Interviewer: The target is a putative ATP-dependent zinc protease domain-containing protein: MNKKIIGRVDKIDFPKLNLFGVDAKIDTGAYTSAIHCSKIVEENNILKCTFYSEGHPNFSGKQVDFEDYTHTDVKSSNGFVENRYKIKSEVVFFGKTYKINLTLSTREEMRFPVLIGRQFLNQKFLVDVDLQNLSYNQTKQ

The starting antibody Fv, numbered sequentially along each chain, is: VH: QVQLVQSGAEVKKPGASVKVSCKAFGYTFTNYEIHWVRQAPGQGLEWVGWINPRSGETNYAQKFQGRVTMTRDTSISTAYMELSRLRSDDTAVYYCARAPPGSGSLDIWGQGTMVTVSS VL: DIQMTQSPSSVSASVGDRVTIACRASESVGHVLNWYQQRPGKAPQLLIYAADVLHSGVPSRFSGSGSGTDFTLTINSLQPEDFATYYCQQGYSYRFTFGGGTKLEIK

The two are predicted to dock like this:
Amino acid sequence: MNKKIIGRVDKIDFPKLNLFGVDAKIDTGAYTSAIHCSKIVEENNILKCTFYSEGHPNFSGKQVDFEDYTHTDVKSSNGFVENRYKIKSEVVFFGKTYKINLTLSTREEMRFPVLIGRQFLNQKFLVDVDLQNLSYNQTKQ
Amino acid sequence: QVQLVQSGAEVKKPGASVKVSCKAFGYTFTNYEIHWVRQAPGQGLEWVGWINPRSGETNYAQKFQGRVTMTRDTSISTAYMELSRLRSDDTAVYYCARAPPGSGSLDIWGQGTMVTVSS
Amino acid sequence: DIQMTQSPSSVSASVGDRVTIACRASESVGHVLNWYQQRPGKAPQLLIYAADVLHSGVPSRFSGSGSGTDFTLTINSLQPEDFATYYCQQGYSYRFTFGGGTKLEIK
């Protein structure tokens, strides 16, 4: 088994979302991955969202539309089960592209606008909480 | 059209219970939270709690813990709020409202149900 | 629970006036701050969500601003139908809370 070591946080890319160098927390306490949105609107079967909030370094203010999205229940950190929109996308770790499911949340902390959950981590990575930015530092070179 | 239709007005004595229904039309009931909000005569809006219709999970305002029960029947797209051990200060209009996922807003409201508690 | 404080509690204004209503949260609610209009005898209706996004069908004379703890609803060029009570509400917490309301009366 050749699981890659990943730290407690990293900077990662979402090429299909045109988001690069995004601060992400590796969250083994969460099953489903999440991304912060300041605005989430569903109109005419199109899901529209604005990633991050004004004041975040990577905030563009640009609305991104999705025609292919679903609903899922997510257990929050305080134990409540809430319904969220879910999109499919791609993320880059260690120069390799992986498929990922992301739920959309307006409640997530802006310091780490992305949380990477166990659904993504399983069978791919071992988490070392003493380390950080392992993927970013490797691919930067 | 998306709408929420509530049951009719109720008159109750102190110590009784009341159960208000809220039927959803025009959308997938299990995809949206249902919240309950009340308004005493001449007063502001007071959040009572919410239910996730898919899972049945609930969260209640601390003031109502132990007196309120929220349920639903997904086969008829209907949410319920039951308030027990009624007292005169529970006299209010009770609204149900729908919350879009992740928005934190209440985009569709029922017409309200007047509950009067008097001896 | 996050406490929401609205000011003023009431305001008198004339048709054509500009009115500003403030809402303050006891702790940051990010952008998850909503405004509702309630006409007498009617259910509340969503006006603005995510601090500054107009709900479908809401006239452009309504606007919202702010983030974190301090938020404002502005009504430009008041119309007769705008005389109502306005509520702010935070949806950041899993337990929603409302402001105390602002009654807008005709002068």

How does it sit?

Designer: The heavy chain meets the target's strands around H71, D73 and F80 to Y85, while the light chain reaches K39, V41, F80 and loop residue R107. I call binder residues heavy or light; the rest are the target's. All structures and binding changes here are computed, not measured.

Interviewer: What happens with light Y92->T + light S93->Y?

Designer: Light Y92 lies against R107 and hydrogen-bonds to it through the backbone; light S93 only grazes it. Predicted binding is weaker. No reliable pose emerges to show why.

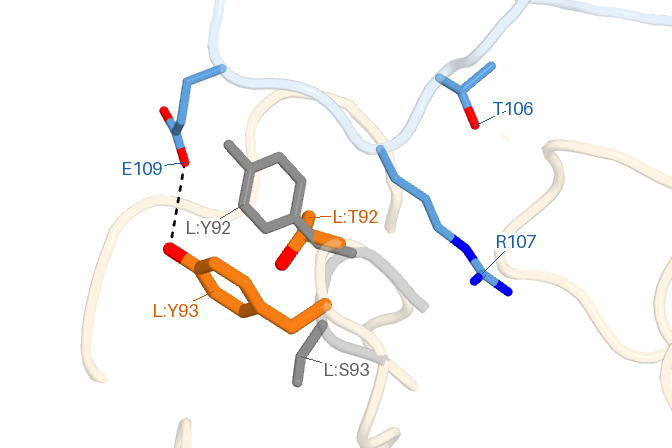
Light Y92->T + light S93->Y near T106, R107 and E109, with old side chains gray, new ones orange and target residues blue. Dashes in these pictures mark polar contacts in a single prediction; the text follows the consensus of the predictions, so the two can differ.

Interviewer: And light H31->Y + light Y94->K?

Designer: Light H31 touches S53, and light Y94 rests on N78 and F80. This is a poorer predicted binder, with a placement too uncertain to interpret.

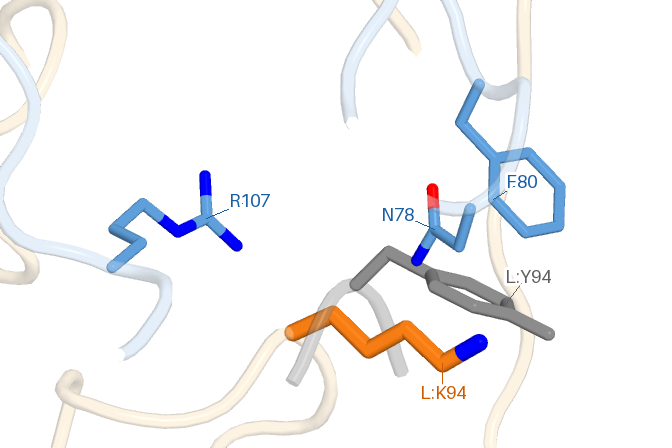
Light Y94->K beside target N78, F80 and R107.

Interviewer: What about light Y94->I alone?

Designer: Replacing that ring against N78 and F80 is predicted to be harmful. The pose is unclear, but a hydrophobic side chain apparently isn't enough.

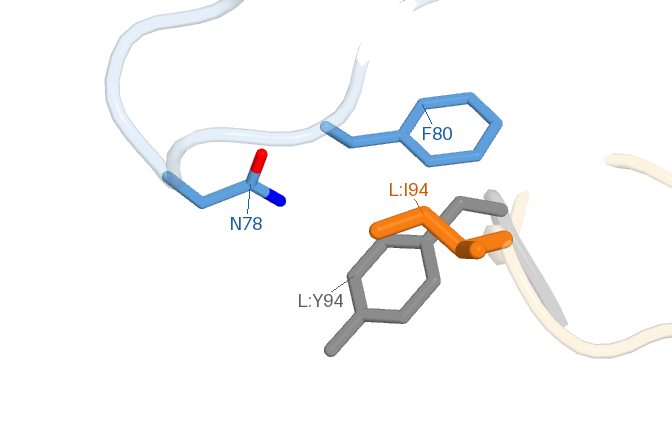
Light Y94->I with target N78 and F80.

Interviewer: Suppose it stays aromatic, in light H31->Y + light Y94->F?

Designer: The contacts at stake are again S53, N78 and F80, and predicted binding weakens. Without a dependable structure, I can't separate the missing hydroxyl from the larger ring at light 31.

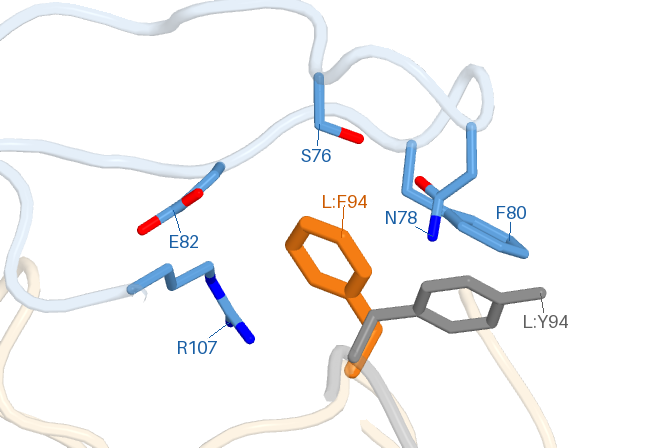
Light Y94->F near target N78, F80 and E82.

Interviewer: How does heavy R54->K + light H31->Y fare?

Designer: Heavy R54 forms a salt bridge with D73, and light H31 meets S53. The pair is predicted to be harmful, although lysine keeps the charge. The new contacts are unresolved.

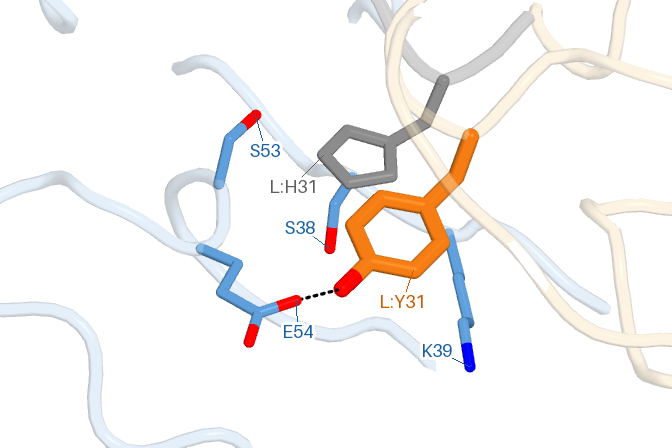
Light H31->Y near target K39, S53 and E54.

Interviewer: And heavy N52->F + light G91->E?

Designer: Heavy N52 hydrogen-bonds to D73 and the V81 backbone, and light G91's backbone bonds to R107. Predicted binding is weaker. Phenylalanine cannot make asparagine's bonds, but with no trustworthy pose that explanation is tentative.

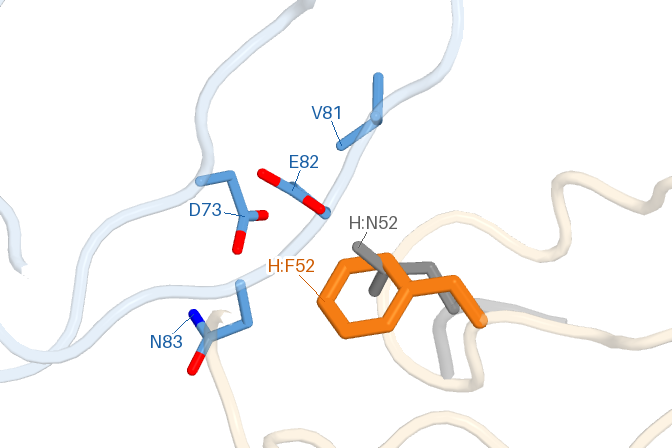
Heavy N52->F beside target D73 and V81.

Interviewer: What does heavy P100->L do?

Designer: This CDR-H3 proline has no stable target contact. Predicted binding is far stronger, and the variant becomes the current lead. Leucine only brushes E42 and Y85, but heavy N31 and Y32 gain contacts with H71, and heavy E33 no longer sits close to the like-charged E82. Removing proline's constraint may let the loops settle better.

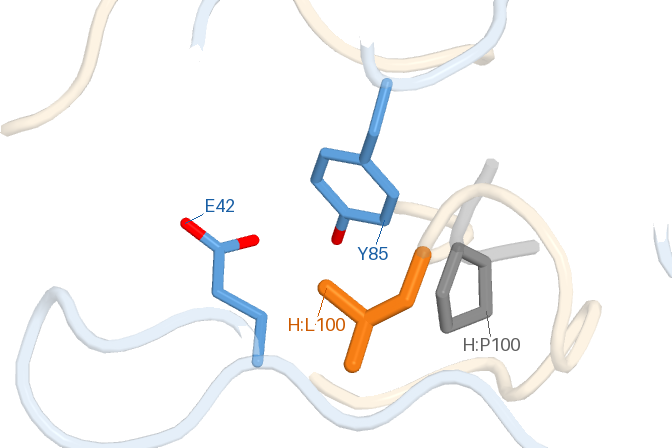
Heavy P100->L with target E42 and Y85.

Interviewer: From that lead, light Y49->W + light Y92->V?

Designer: Light Y49, in the framework, rests on V41; light Y92 holds R107 and bonds to the E108 backbone. The modelled interface deteriorates sharply. Tryptophan adds contact with E42, but valine merely skims T106 and R107. I suspect the lost grip on R107, though neither edit is isolated.

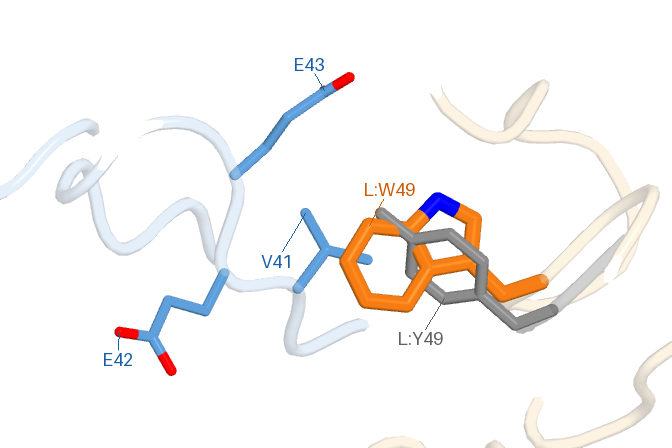
Light Y49->W near target V41, E42 and E43.

Interviewer: How about heavy W50->M + light V53->Y?

Designer: Heavy W50 hardly reaches V81, and light V53 sits on V41. This is a better predicted binder, so both edits join the current lead. Methionine makes no lasting contact, while tyrosine keeps V41 and hydrogen-bonds to K48. Heavy E33 gains a bond to the N83 backbone as light Y94 loses one to E82. Tyrosine's reach plausibly helps, but either edit could contribute.

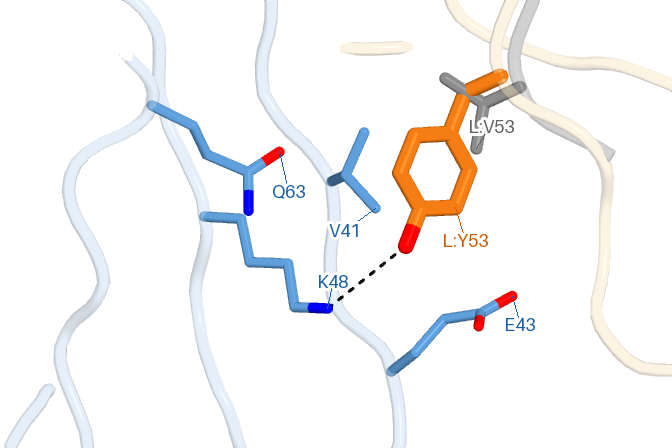
Light V53->Y beside target V41, E43 and K48.

Interviewer: What comes of a round with light Y53->V + light Y94->K?

Designer: Light Y53 has those V41 and K48 contacts, and light Y94 now lies across F80, E82 and R107. Predicted binding is weaker. Valine retains only V41 and lysine only F80, suggesting that the broad rings provide useful coverage.

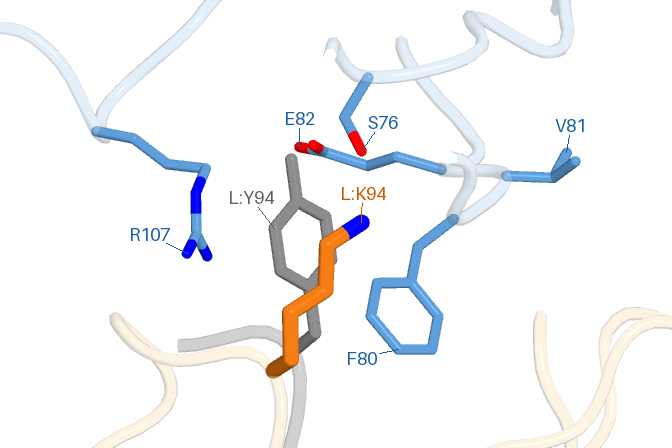
Light Y94->K among target F80, E82 and R107.

Interviewer: And heavy N31->K?

Designer: Heavy N31 leans on H71 and bonds to it through the backbone. The edit is predicted to be harmless, with no real gain, and isn't kept. Lysine preserves both contacts, probably because neither needs asparagine's amide.

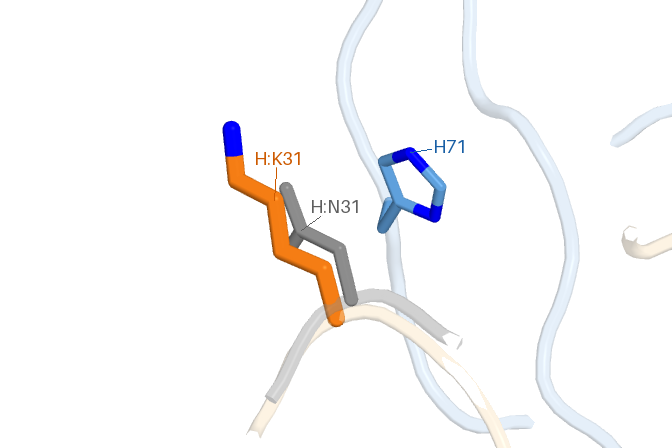
Heavy N31->K beside target H71.

Interviewer: What about light D52->W + light S93->Q?

Designer: Light D52 forms a salt bridge with K39, while light S93 grazes R107. The result is a much poorer predicted binder. Glutamine still grazes R107, but tryptophan just brushes E54, and heavy P101 loses packing against H71 and N83. Breaking the charge pair is a likely cost, despite new hydrogen bonds elsewhere.

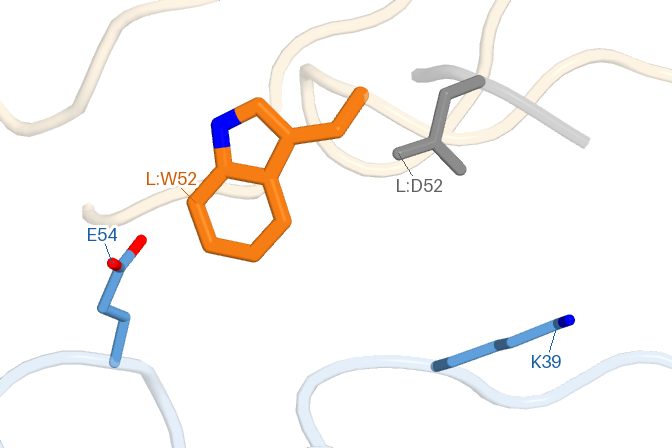
Light D52->W with target K39 and E54.

Interviewer: How does heavy G102->P turn out?

Designer: This glycine's backbone hydrogen-bonds to T106. Predicted binding is far weaker. Proline nestles against I40, Y85 and T106, but the bond disappears. With its rigid ring and no amide hydrogen, it probably cannot supply the backbone this site favors.

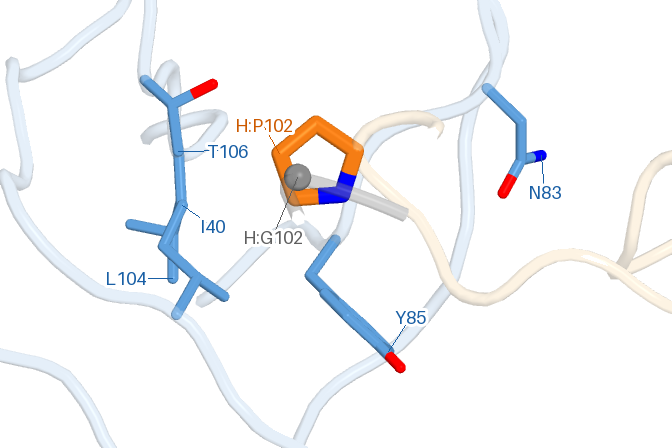
Heavy G102->P among target I40, Y85 and T106.

Interviewer: And heavy L100->S + light Y94->N?

Designer: Heavy L100 skims E42 and Y85; light Y94 covers F80, E82 and R107. The modelled interface deteriorates. Serine has no consistent contact, while asparagine keeps F80 and bonds to R107. The bonds from heavy Y32 to E42 and heavy G102 to T106 vanish, so leucine may support its neighbors beyond simply replacing proline, though the paired edit clouds that.

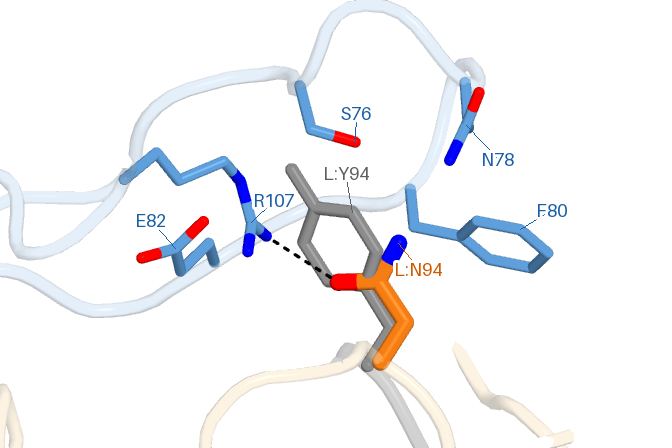
Light Y94->N near target F80, E82 and R107.

Interviewer: What happens with heavy G102->D + light Y92->I?

Designer: The original residues make backbone bonds to T106 and R107 respectively, and the tyrosine also lies against R107. The pair is predicted to be very harmful. Aspartate touches I40 and bonds to T106 and R107, while isoleucine scarcely reaches R107. Burying a charge or losing the ring may outweigh the added bonds.

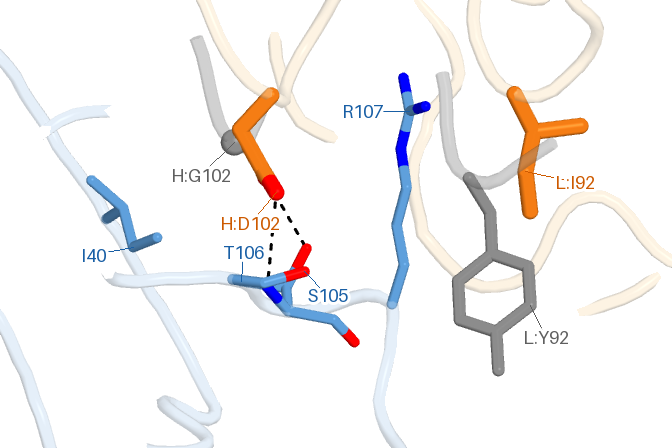
Heavy G102->D + light Y92->I near target I40, T106 and R107.

Interviewer: How about heavy E57->S + light H55->R?

Designer: Heavy E57 rests on V81, and light H55 hydrogen-bonds to E43. The modelled interface improves, and the current lead takes both edits. Serine keeps V81 and arginine only brushes E43, so the contacts don't explain the gain. Reducing the binder's negative charge might suit the acidic target residues nearby.

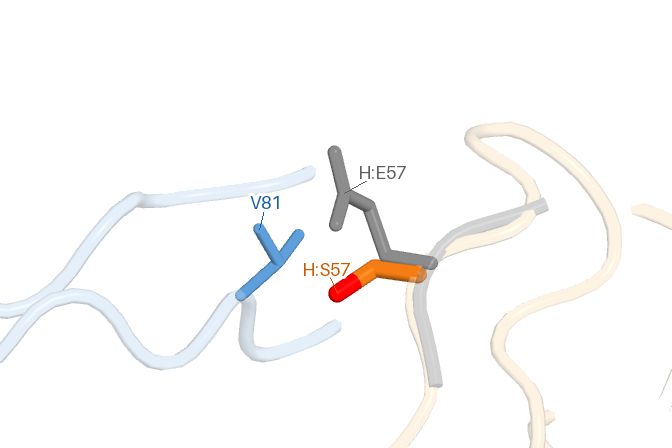
Heavy E57->S beside target V81.

Interviewer: And light D52->K + light S56->R?

Designer: Light D52 pairs with K39, while light S56 touches E43 and bonds to it through the backbone. Predicted binding is much weaker. Lysine only grazes E54, and arginine bonds to N44 instead. As with tryptophan at light 52, the salt bridge is gone, which suggests that the local charge pair matters more than overall charge.

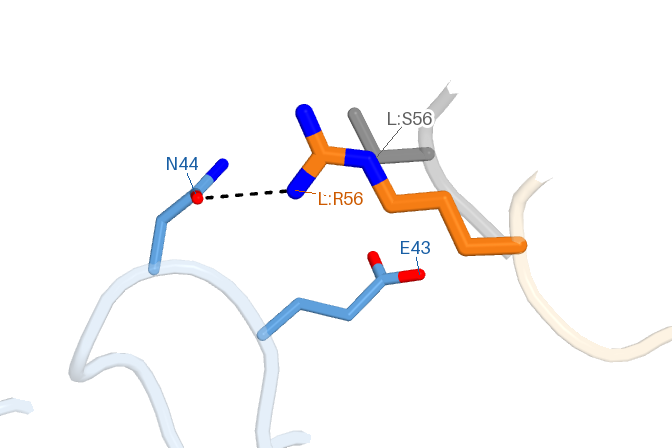
Light S56->R with target E43 and N44.

Interviewer: Which design ranks best overall?

Designer: The one carrying heavy W50->M + heavy E57->S + heavy P100->L + light V53->Y + light H55->R. It is a far better predicted binder than the start, with a confidently modelled interface: VH: QVQLVQSGAEVKKPGASVKVSCKAFGYTFTNYEIHWVRQAPGQGLEWVGMINPRSGSTNYAQKFQGRVTMTRDTSISTAYMELSRLRSDDTAVYYCARALPGSGSLDIWGQGTMVTVSS VL: DIQMTQSPSSVSASVGDRVTIACRASESVGHVLNWYQQRPGKAPQLLIYAADYLRSGVPSRFSGSGSGTDFTLTINSLQPEDFATYYCQQGYSYRFTFGGGTKLEIK

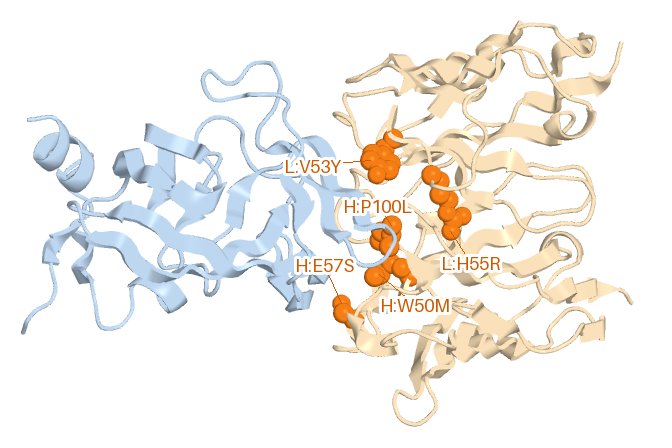
The final complex, with the target pale blue, the binder pale orange and side chains that differ from the start as orange spheres.

Interviewer: So what does this target want from a binder?

Designer: In CDR-H3, the predictions favor leucine at heavy 100 and glycine at heavy 102 for the backbone bond to T106. Between them, heavy P101 lies against H71 and N83 to Y85. Heavy N52 and R54 give D73 polar and positive partners, while heavy 31 accepts asparagine or lysine.

On the light chain, they favor aspartate at 52 facing K39, and tyrosines at 53 against V41 and K48, at 92 against R107, and at 94 across F80 and E82. Heavy M50, heavy S57 and light R55 also fit. Apart from light 94, these preferences rest on paired edits and are less certain.

The predictions argue against putting proline at heavy 100 or 102, breaking the K39 salt bridge, or trading those tyrosines for smaller or nonaromatic side chains, even when new contacts appear in exchange.